Biochemist: The site on ribonuclease P protein component 2 mixes exposed aromatic rings with backbone groups and charges of both signs. How does a nanobody cover the greasy parts without stranding the polar ones?

Target: MKHLPKHLQPRYRYLAVEFTLAHERSVTREEFQKACWVSARQLLGDTGSANCGLQVVKFTFNNEHGKAIVRVRRNTESKARAAIACIAKISDTPAFIFIRGTSGTVRSCEEKYLHGPSL

Starting nanobody: QVQLVESGGGLVRTGGSLRLSCAASGSVSRINLWKWYRQAPGLQREWIATINNSGRTAYASSVEGRFTGSRENEETVYLYLNNLEPEDTAVYYCEVRILREGLRYWGQGTQVTVSS

Folding the sequences together gives this model.
């Protein structure tokens, strides 16, 4: 993938993100998506955050444990990763973020980094 | 399996300080998060602090500025209780989370008693 000519490279990269909160409450996909956008704007500015094209494409939250796949534009992965790592809270609740890895597809991202105790 | 032992509780006068410890044994390298709770007689268990593996902390507003959590190593966290008041009297509990496994472990607690 990373050695392909530019016009054949995927438009997007996928970040595997796990998170939990400092104390009990549930989190919706929309709340997590907003937290990502807020952090990206704060760290990267309006232009930088827009360039990331940051979008939550998979989301589960159960037992105080969030799992998400965040899609970002190719060439923004480092900046997006930094913005997500800097999320201090989701809504009004302190949050702890764990970025597990990145991949070129959603399936690869789940298999490599987010398989777990859903069983 | 993870086993937790809290220690460091005791009797202290108002304005005093204590250091609580939470020591883990077993599968400690898998721990993602350390939490402190307390429970006073007749009340529900109250969350007071959370510490992650990099040492980042979050606190309940009731203790912020007075209590400090720190991670000593992968097996041990501390909670420093400063400027203690009688309403801080409670059993203090440590919980650890292994997020990928959906697991939580609790200790038996350590008593803190603050006299006037």
């Amino acid at each position: 993938m990373k050695h392909l000519p530019k016009h054949l490279q995927p438009r997007y990269r996928y970040l595997a993100v796990e998170f939990t909160l400092a104390h009990e409450r549930s989190v919706t996909r929309e709340e997590f998506q907003k937290a990502c956008w807020v952090s990206a704007r704060q760290l990267l500015g309006d232009t930088g955050s827009a360039n990331c094209g940051l979008q939550v494409v998979k989301f589960t939250f159960n037992n105080e444990h969030g799992k998400a796949i965040v899609r970002v534009r190719r060439n923004t992965e480092s900046k997006a990763r930094a913005a997500i790592a800097c999320i201090a809270k989701i809504s009004d609740t302190p949050a702890f973020i764990f970025i597990r890895g990145t991949s070129g597809t959603v399936r690869s991202c789940e298999e490599k980094y987010l398989h777990g105790p859903s069983l | 399996q993870v086993q937790l032992v809290e220690s460091g509780g005791g009797l202290v006068r108002t304005g005093g300080s204590l250091r609580l410890s939470c020591a883990a044994s077993g599968s400690v390298s898998r721990i993602n998060l350390w939490k402190w709770y307390r429970q006073a007689p007749g009340l529900q268990r109250e969350w007071i602090a959370t510490i992650n593996n990099s040492g980042r902390t979050a606190y309940a507003s009731s203790v912020e500025g007075r209590f400090t959590g720190s991670r000593e190593n992968e097996e041990t966290v501390y909670l420093y209780l400063n400027n203690l008041e009688p309403e801080d009297t409670a059993v203090y509990y440590c919980e650890v989370r292994i997020l990928r496994e959906g697991l939580r472990y609790w200790g038996q607690g350590t008593q803190v008693t603050v006299s006037s």

Structural biologist: We can take it by rounds, each compared with the template, the best design so far. All structures and outcomes come from computational prediction, and none is confirmed by experiment. Nanobody residues are numbered sequentially, and edits are always in the binder.

Biochemist: What does R100V do in CDR3?

Structural biologist: The binder's R100 forms a salt bridge with target E18, but also lies against the target's own R100, a like charge. The edit is predicted to be deleterious. Valine only grazes the target, and binder R97 and L99 lose backbone hydrogen bonds. Relieving the repulsion apparently does not make up for those losses and the missing salt bridge.

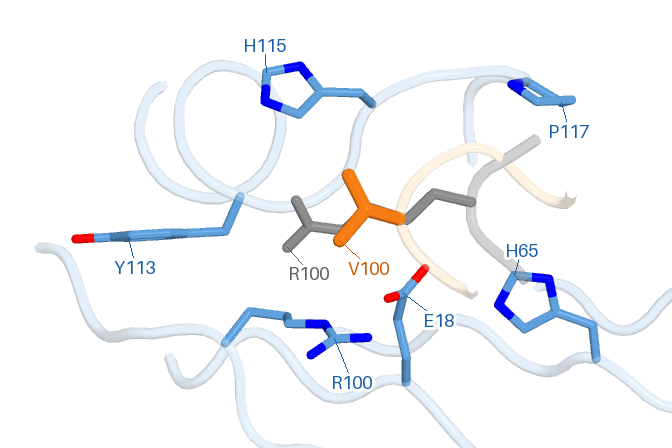
R100V near target E18, R100 and H115, with the old side chain gray, the new one orange and target residues blue. Throughout, dashed lines are the polar contacts of just the one model drawn; the text goes by what most predictions agree on, which may be fewer bonds.

Biochemist: And N32I, in CDR1?

Structural biologist: N32 brushes target F98 and R100. The variant scores below the template. Isoleucine makes only glancing contact with target T20, while binder L99 loses its hold on target T20 and H65. The added hydrophobic bulk seems to unsettle CDR3 while gaining little itself.

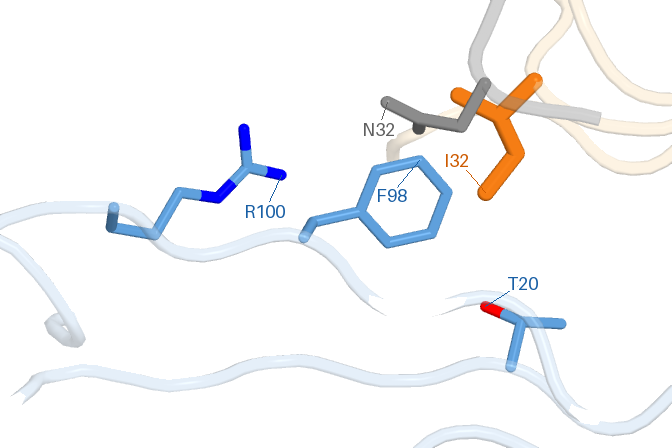
N32I with target T20, F98 and R100.

Biochemist: What happens with R56G in CDR2?

Structural biologist: R56 hydrogen-bonds to the backbone of target A88 and A95 and rests on F96. Removing its side chain is predicted to be deleterious. Glycine hardly reaches F96, the pose shifts, and binder L33 and L99 lose contacts, although binder R104 gains a salt bridge to target E24. The arginine probably helps fix the nanobody's orientation.

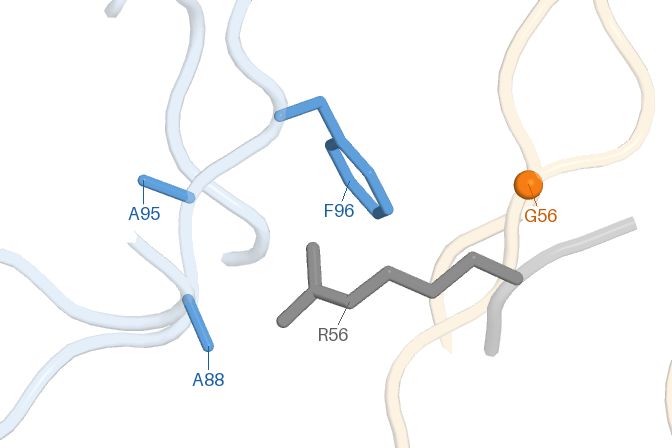
R56G with target A88, A95 and F96.

Biochemist: How about L33V in CDR1?

Structural biologist: L33 sits against target T20 and F96. This one scores above the template and is carried forward. Valine keeps both contacts, while binder R100 loses its salt bridge to target E18 and its packing against target R100. A shorter side chain may fit more comfortably, but the contacts do not clearly explain the gain.

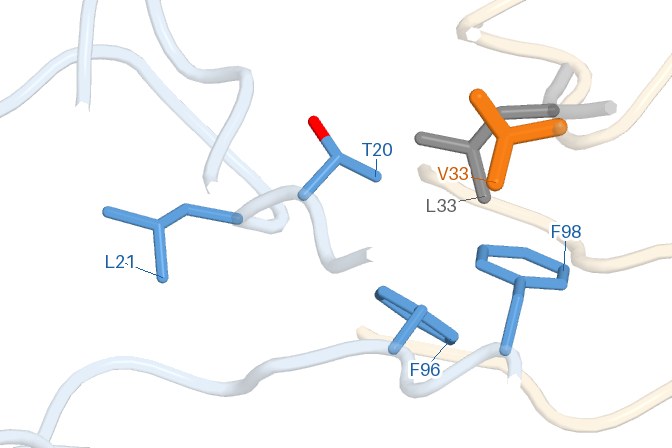
L33V with target T20, F96 and F98.

Biochemist: What about L99I, swapping isomers in CDR3?

Structural biologist: L99 lies against target T20, H65 and F98, and its backbone hydrogen-bonds to H65. The swap is predicted to be strongly deleterious. Isoleucine keeps those contacts and adds target E18, but binder V33 comes off target F96, and binder E95 approaches the like-charged target E64. Branching nearer the backbone may force the loops to sit differently.

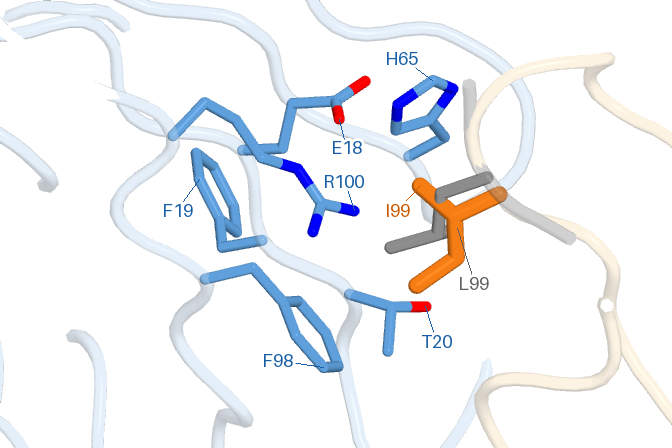
L99I with target E18, T20, H65 and F98.

Biochemist: And A58Q together with R100Y?

Structural biologist: A58, in CDR2, nestles against target P94 and F96, and binder R100 now rests on target H115. The pair scores far below the template. No reliable binding pose emerges, so there are no new contacts to read, and this round cannot assign the damage to either edit.

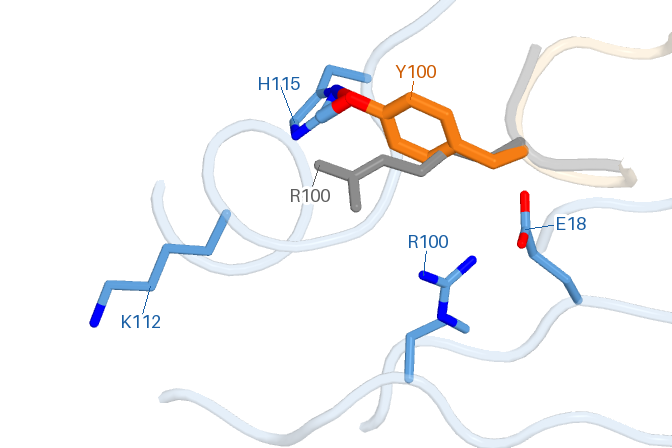
R100Y with target E18, R100, K112 and H115.

Biochemist: What does A58R do alone?

Structural biologist: It replaces that same methyl group against target P94 and F96, and is predicted to be strongly deleterious. Again the complex cannot be placed with confidence. The likely reason is too little room for a long polar side chain, which would also fit the glutamine result.

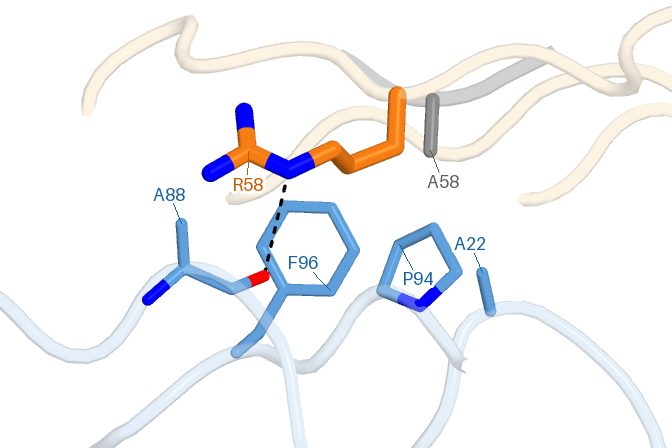
A58R with target A22, A88, P94 and F96.

Biochemist: How does L99F fare?

Structural biologist: The leucine occupies the patch formed by target T20, H65 and F98. Phenylalanine there scores far below the template, with no dependable pose. A rigid, flat ring is presumably the wrong shape for this patch, however hydrophobic it is.

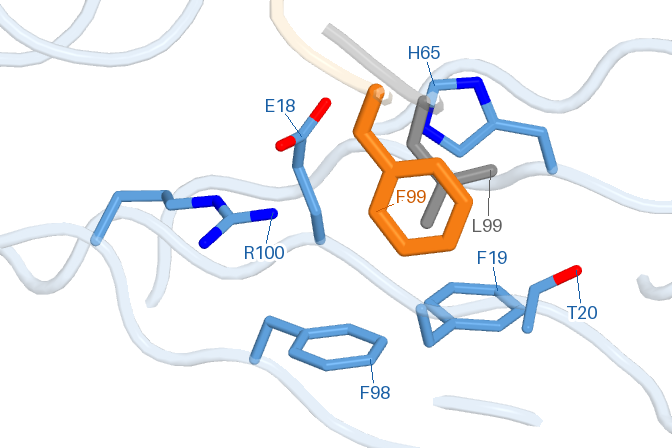
L99F with target T20, H65 and F98.

Biochemist: What of V33F with R100L?

Structural biologist: V33 contacts target T20 and F96, and binder R100 contacts target H115. Together the edits are predicted to be strongly deleterious, and the docking becomes uncertain. Crowding at 33 would agree with valine outscoring leucine, but the edit at 100 could also be responsible.

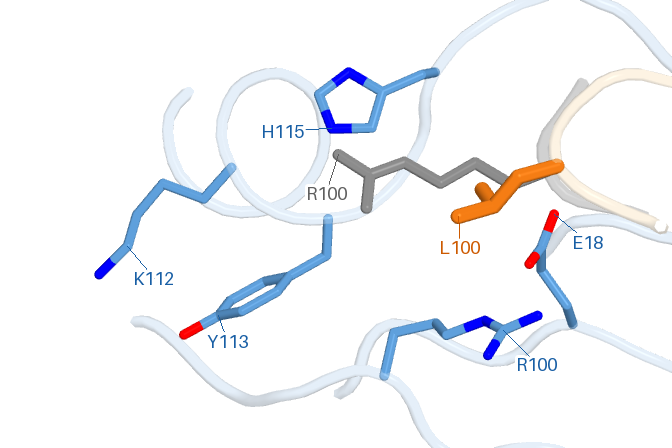
R100L with target E18, R100 and H115.

Biochemist: And R97I in CDR3?

Structural biologist: R97 forms a salt bridge with target E64 and a hydrogen bond to the backbone of target N63. The edit is predicted to be beneficial and joins the template. Isoleucine settles against target L119. Binder R104 takes over the N63 backbone bond and binder K35 gains one to target A22, though L99 loses its bond to H65. With K35 also serving E64, the arginine was probably dispensable, leaving room for a hydrophobic contact.

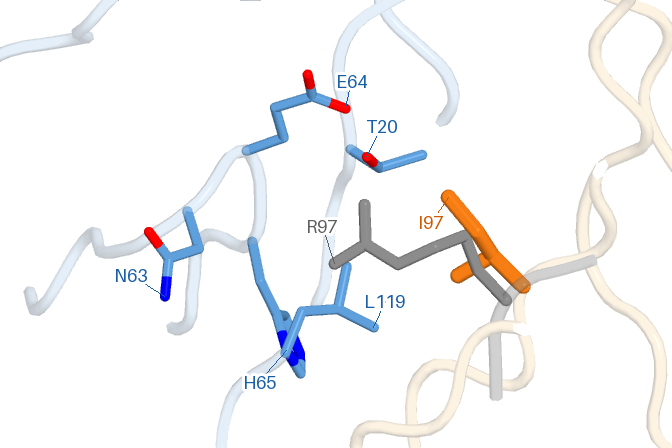
R97I with target N63, E64 and L119.

Biochemist: What about N53K and R56N, both in CDR2?

Structural biologist: N53 skims target F98, while R56 lies against target A88 and F96 and bonds to the A95 backbone. The variant scores far below the template and has no trustworthy pose. Asparagine may be too short to replace the arginine, as glycine was, but the new lysine's share is unknown.

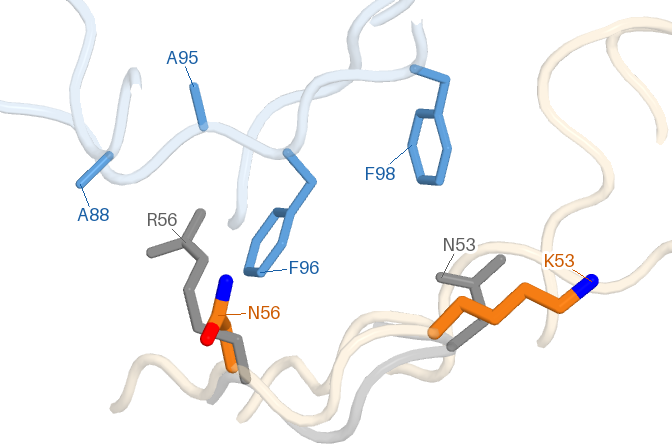
R56N and N53K, laid onto the earlier design's pose, with target A88, A95, F96 and F98.

Biochemist: Suppose I97V is combined with L99F?

Structural biologist: Binder I97 touches target L119, and L99 now spans target T20, H65, F98 and L119. The combination is predicted to be strongly deleterious. Valine makes no lasting contact. Phenylalanine keeps T20, H65 and F98 and gains a backbone bond to target S118, but neither residue packs against L119, and binder N32 and V33 each lose a contact. L99F was already costly alone, so the valine's effect is unclear.

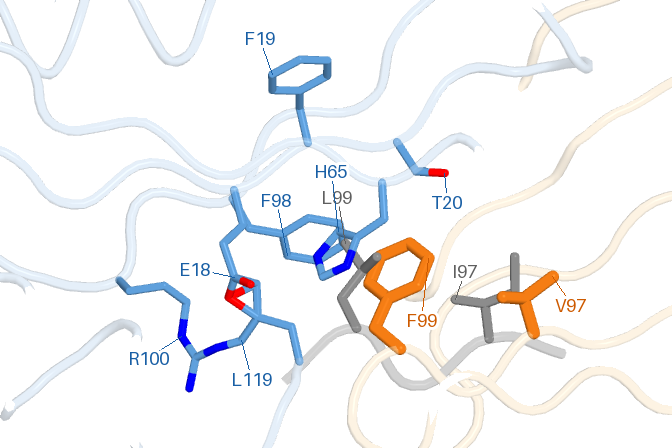
L99F and I97V with target T20, H65, F98 and L119.

Biochemist: What do N32D and R100S do together?

Structural biologist: N32 now leans on target F98, and binder R100 sits near the like-charged target R100. The pair scores above the template, and both edits are kept. Aspartate retains F98 and forms a salt bridge with target R100, while serine only brushes the target. A repulsion appears to have been traded for an attraction, although neither edit is tested alone.

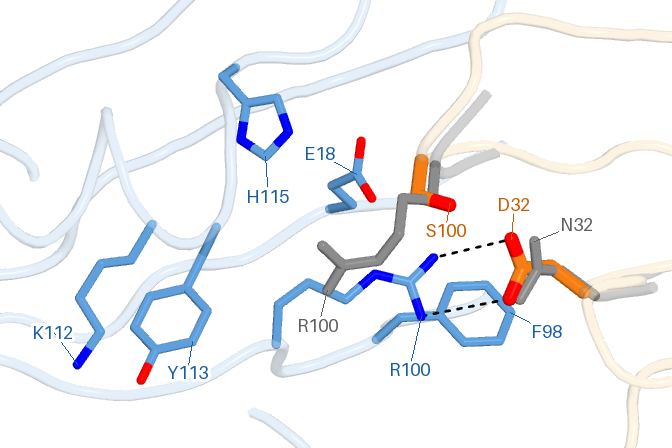
R100S and N32D with target E18, F98 and R100.

Biochemist: And D32S with L103P?

Structural biologist: D32 holds that salt bridge and touches target F98, while L103, in CDR3, grazes target L119. This variant falls far below the template. Serine keeps F98 but loses the bridge, and proline has no stable contact. Binder V33, I97 and L99 all lose packing, although S100 gains a hydrogen bond to target E18. The missing charge, a loop distorted by proline, or both could be the cause.

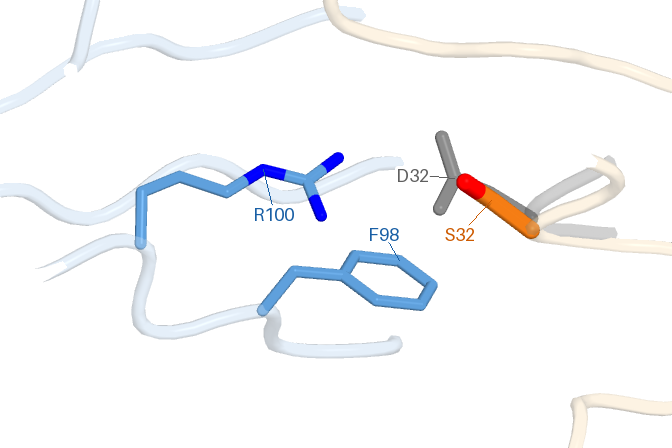
D32S with target F98 and R100.

Biochemist: How about K35E with E101W?

Structural biologist: K35, in CDR1, bonds to the backbone of target L21 and A22 and pairs with target E64. E101, in CDR3, scarcely meets target P117. The pair is predicted to be strongly deleterious, leaving no credible pose. Glutamate cannot donate those hydrogen bonds and should repel E64, which makes it the likelier culprit, though the tryptophan is not cleared.

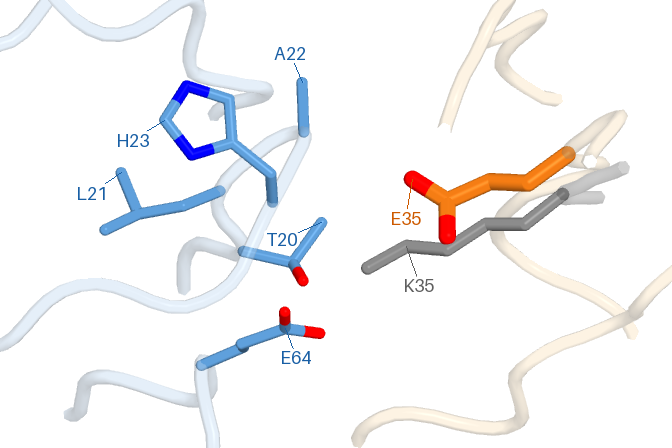
K35E with target L21, A22 and E64.

Biochemist: What does L99R do?

Structural biologist: In this template L99 reaches target E18, F19, T20, H65, F98 and L119. Arginine scores far below it. The new side chain leaves that patch and lies against the like-charged target R100, while binder I97 and R104 let go of target L119. Lost packing and fresh repulsion probably both contribute.

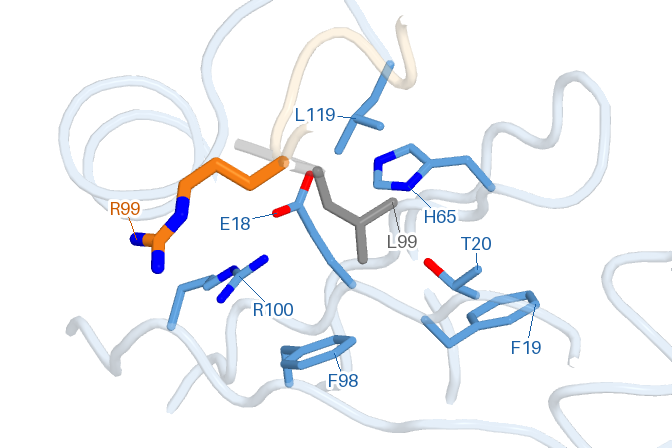
L99R with target E18, T20, F98, R100 and L119.

Biochemist: And L99M?

Structural biologist: It replaces the same leucine, stretching from target E18 across to L119, and is predicted to be deleterious. Methionine keeps the contacts apart from L119, but binder V33 slips off target T20 and F96. It costs less than the other replacements did, perhaps because a flexible nonpolar chain can partly mimic leucine.

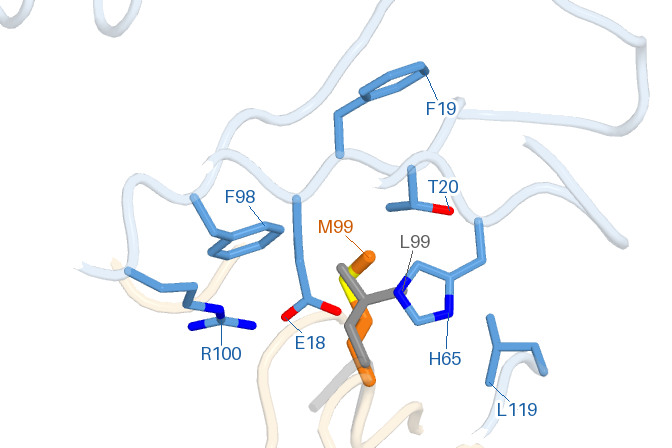
L99M with target T20, H65, F98 and L119.

Biochemist: What happens with D32F and S100G?

Structural biologist: D32 touches target F98 and pairs with target R100, while S100 makes only light contacts. The variant scores below the template. Phenylalanine spreads over target E18, F19, T20, F96, I97 and F98, and glycine makes backbone bonds to target E18 and K67. Yet the salt bridge is gone, and binder V33, I97 and L99 each lose a contact. The ring may compete with existing packing, though a more flexible CDR3 could also matter.

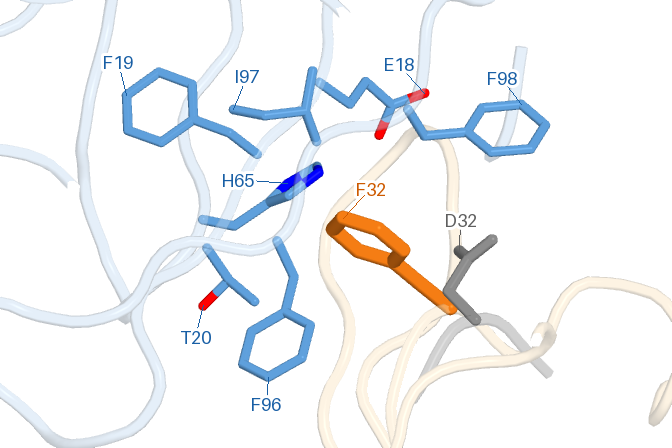
D32F with target E18, T20, F96 and F98.

Biochemist: And V33L with R56K?

Structural biologist: V33 lies against target T20, F96 and F98, and R56 bonds to the target A95 backbone while resting on F96. The pair is predicted to be deleterious. Leucine and lysine reproduce all these contacts, so the contacts do not explain the drop. Leucine's earlier showing at 33 suggests it contributes, but the lysine's effect is unresolved.

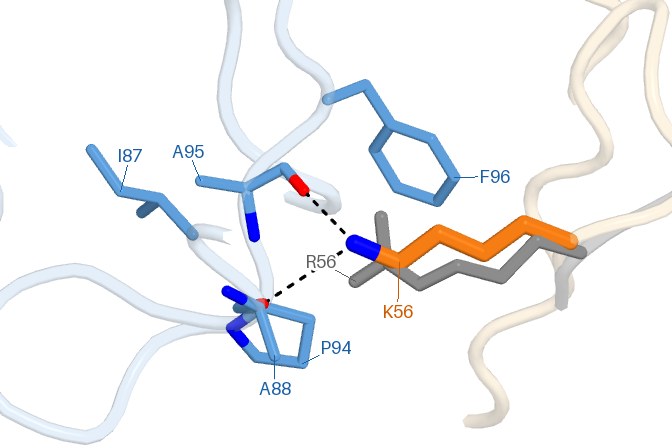
R56K with target A88, A95 and F96.

Biochemist: Which design comes out best overall?

Structural biologist: The one carrying N32D, L33V, R97I and R100S. It scores far above the starting nanobody, and its interface is predicted with confidence.

Final nanobody: QVQLVESGGGLVRTGGSLRLSCAASGSVSRIDVWKWYRQAPGLQREWIATINNSGRTAYASSVEGRFTGSRENEETVYLYLNNLEPEDTAVYYCEVIILSEGLRYWGQGTQVTVSS

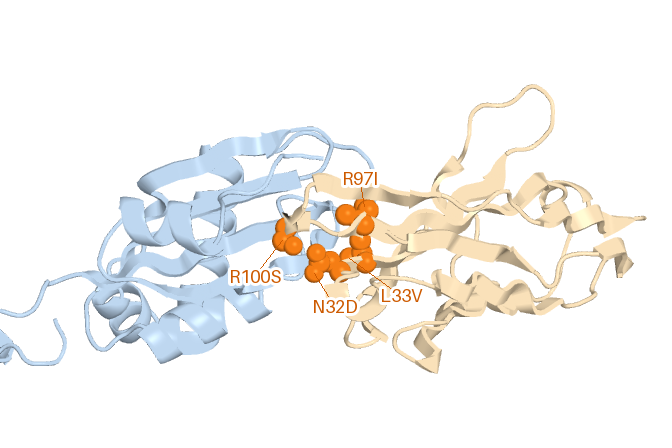
The final complex, with the target pale blue, the binder pale orange and side chains that differ from the start as orange spheres.

Biochemist: So what does this target want from a binder?

Structural biologist: The predictions favor closely fitted aliphatic side chains over the target's T20, F96, F98 and L119. That means leucine at binder 99, where every replacement scores lower, valine at 33, isoleucine at 97 and a small alanine at 58. Binder W47, T50 and N52 complete the surface over target A22, H23 and F96, but are never varied.

Around that core, they favor lysine at 35 for target E64 and the L21 and A22 backbone, arginine at 56 for the A95 backbone, and the unedited R104 for the N63 backbone. Near the target's R100, they favor aspartate at binder 32 together with serine at 100, though the evidence for that pair, as for K35, comes only from combined edits.

They argue against long side chains at 58, a ring or altered branching at 99, stripping the side chain from 56, and a positive charge facing the target's R100. Extra contacts are no guarantee either, since a residue that touches more of the target can still score lower when its neighbors lose their packing.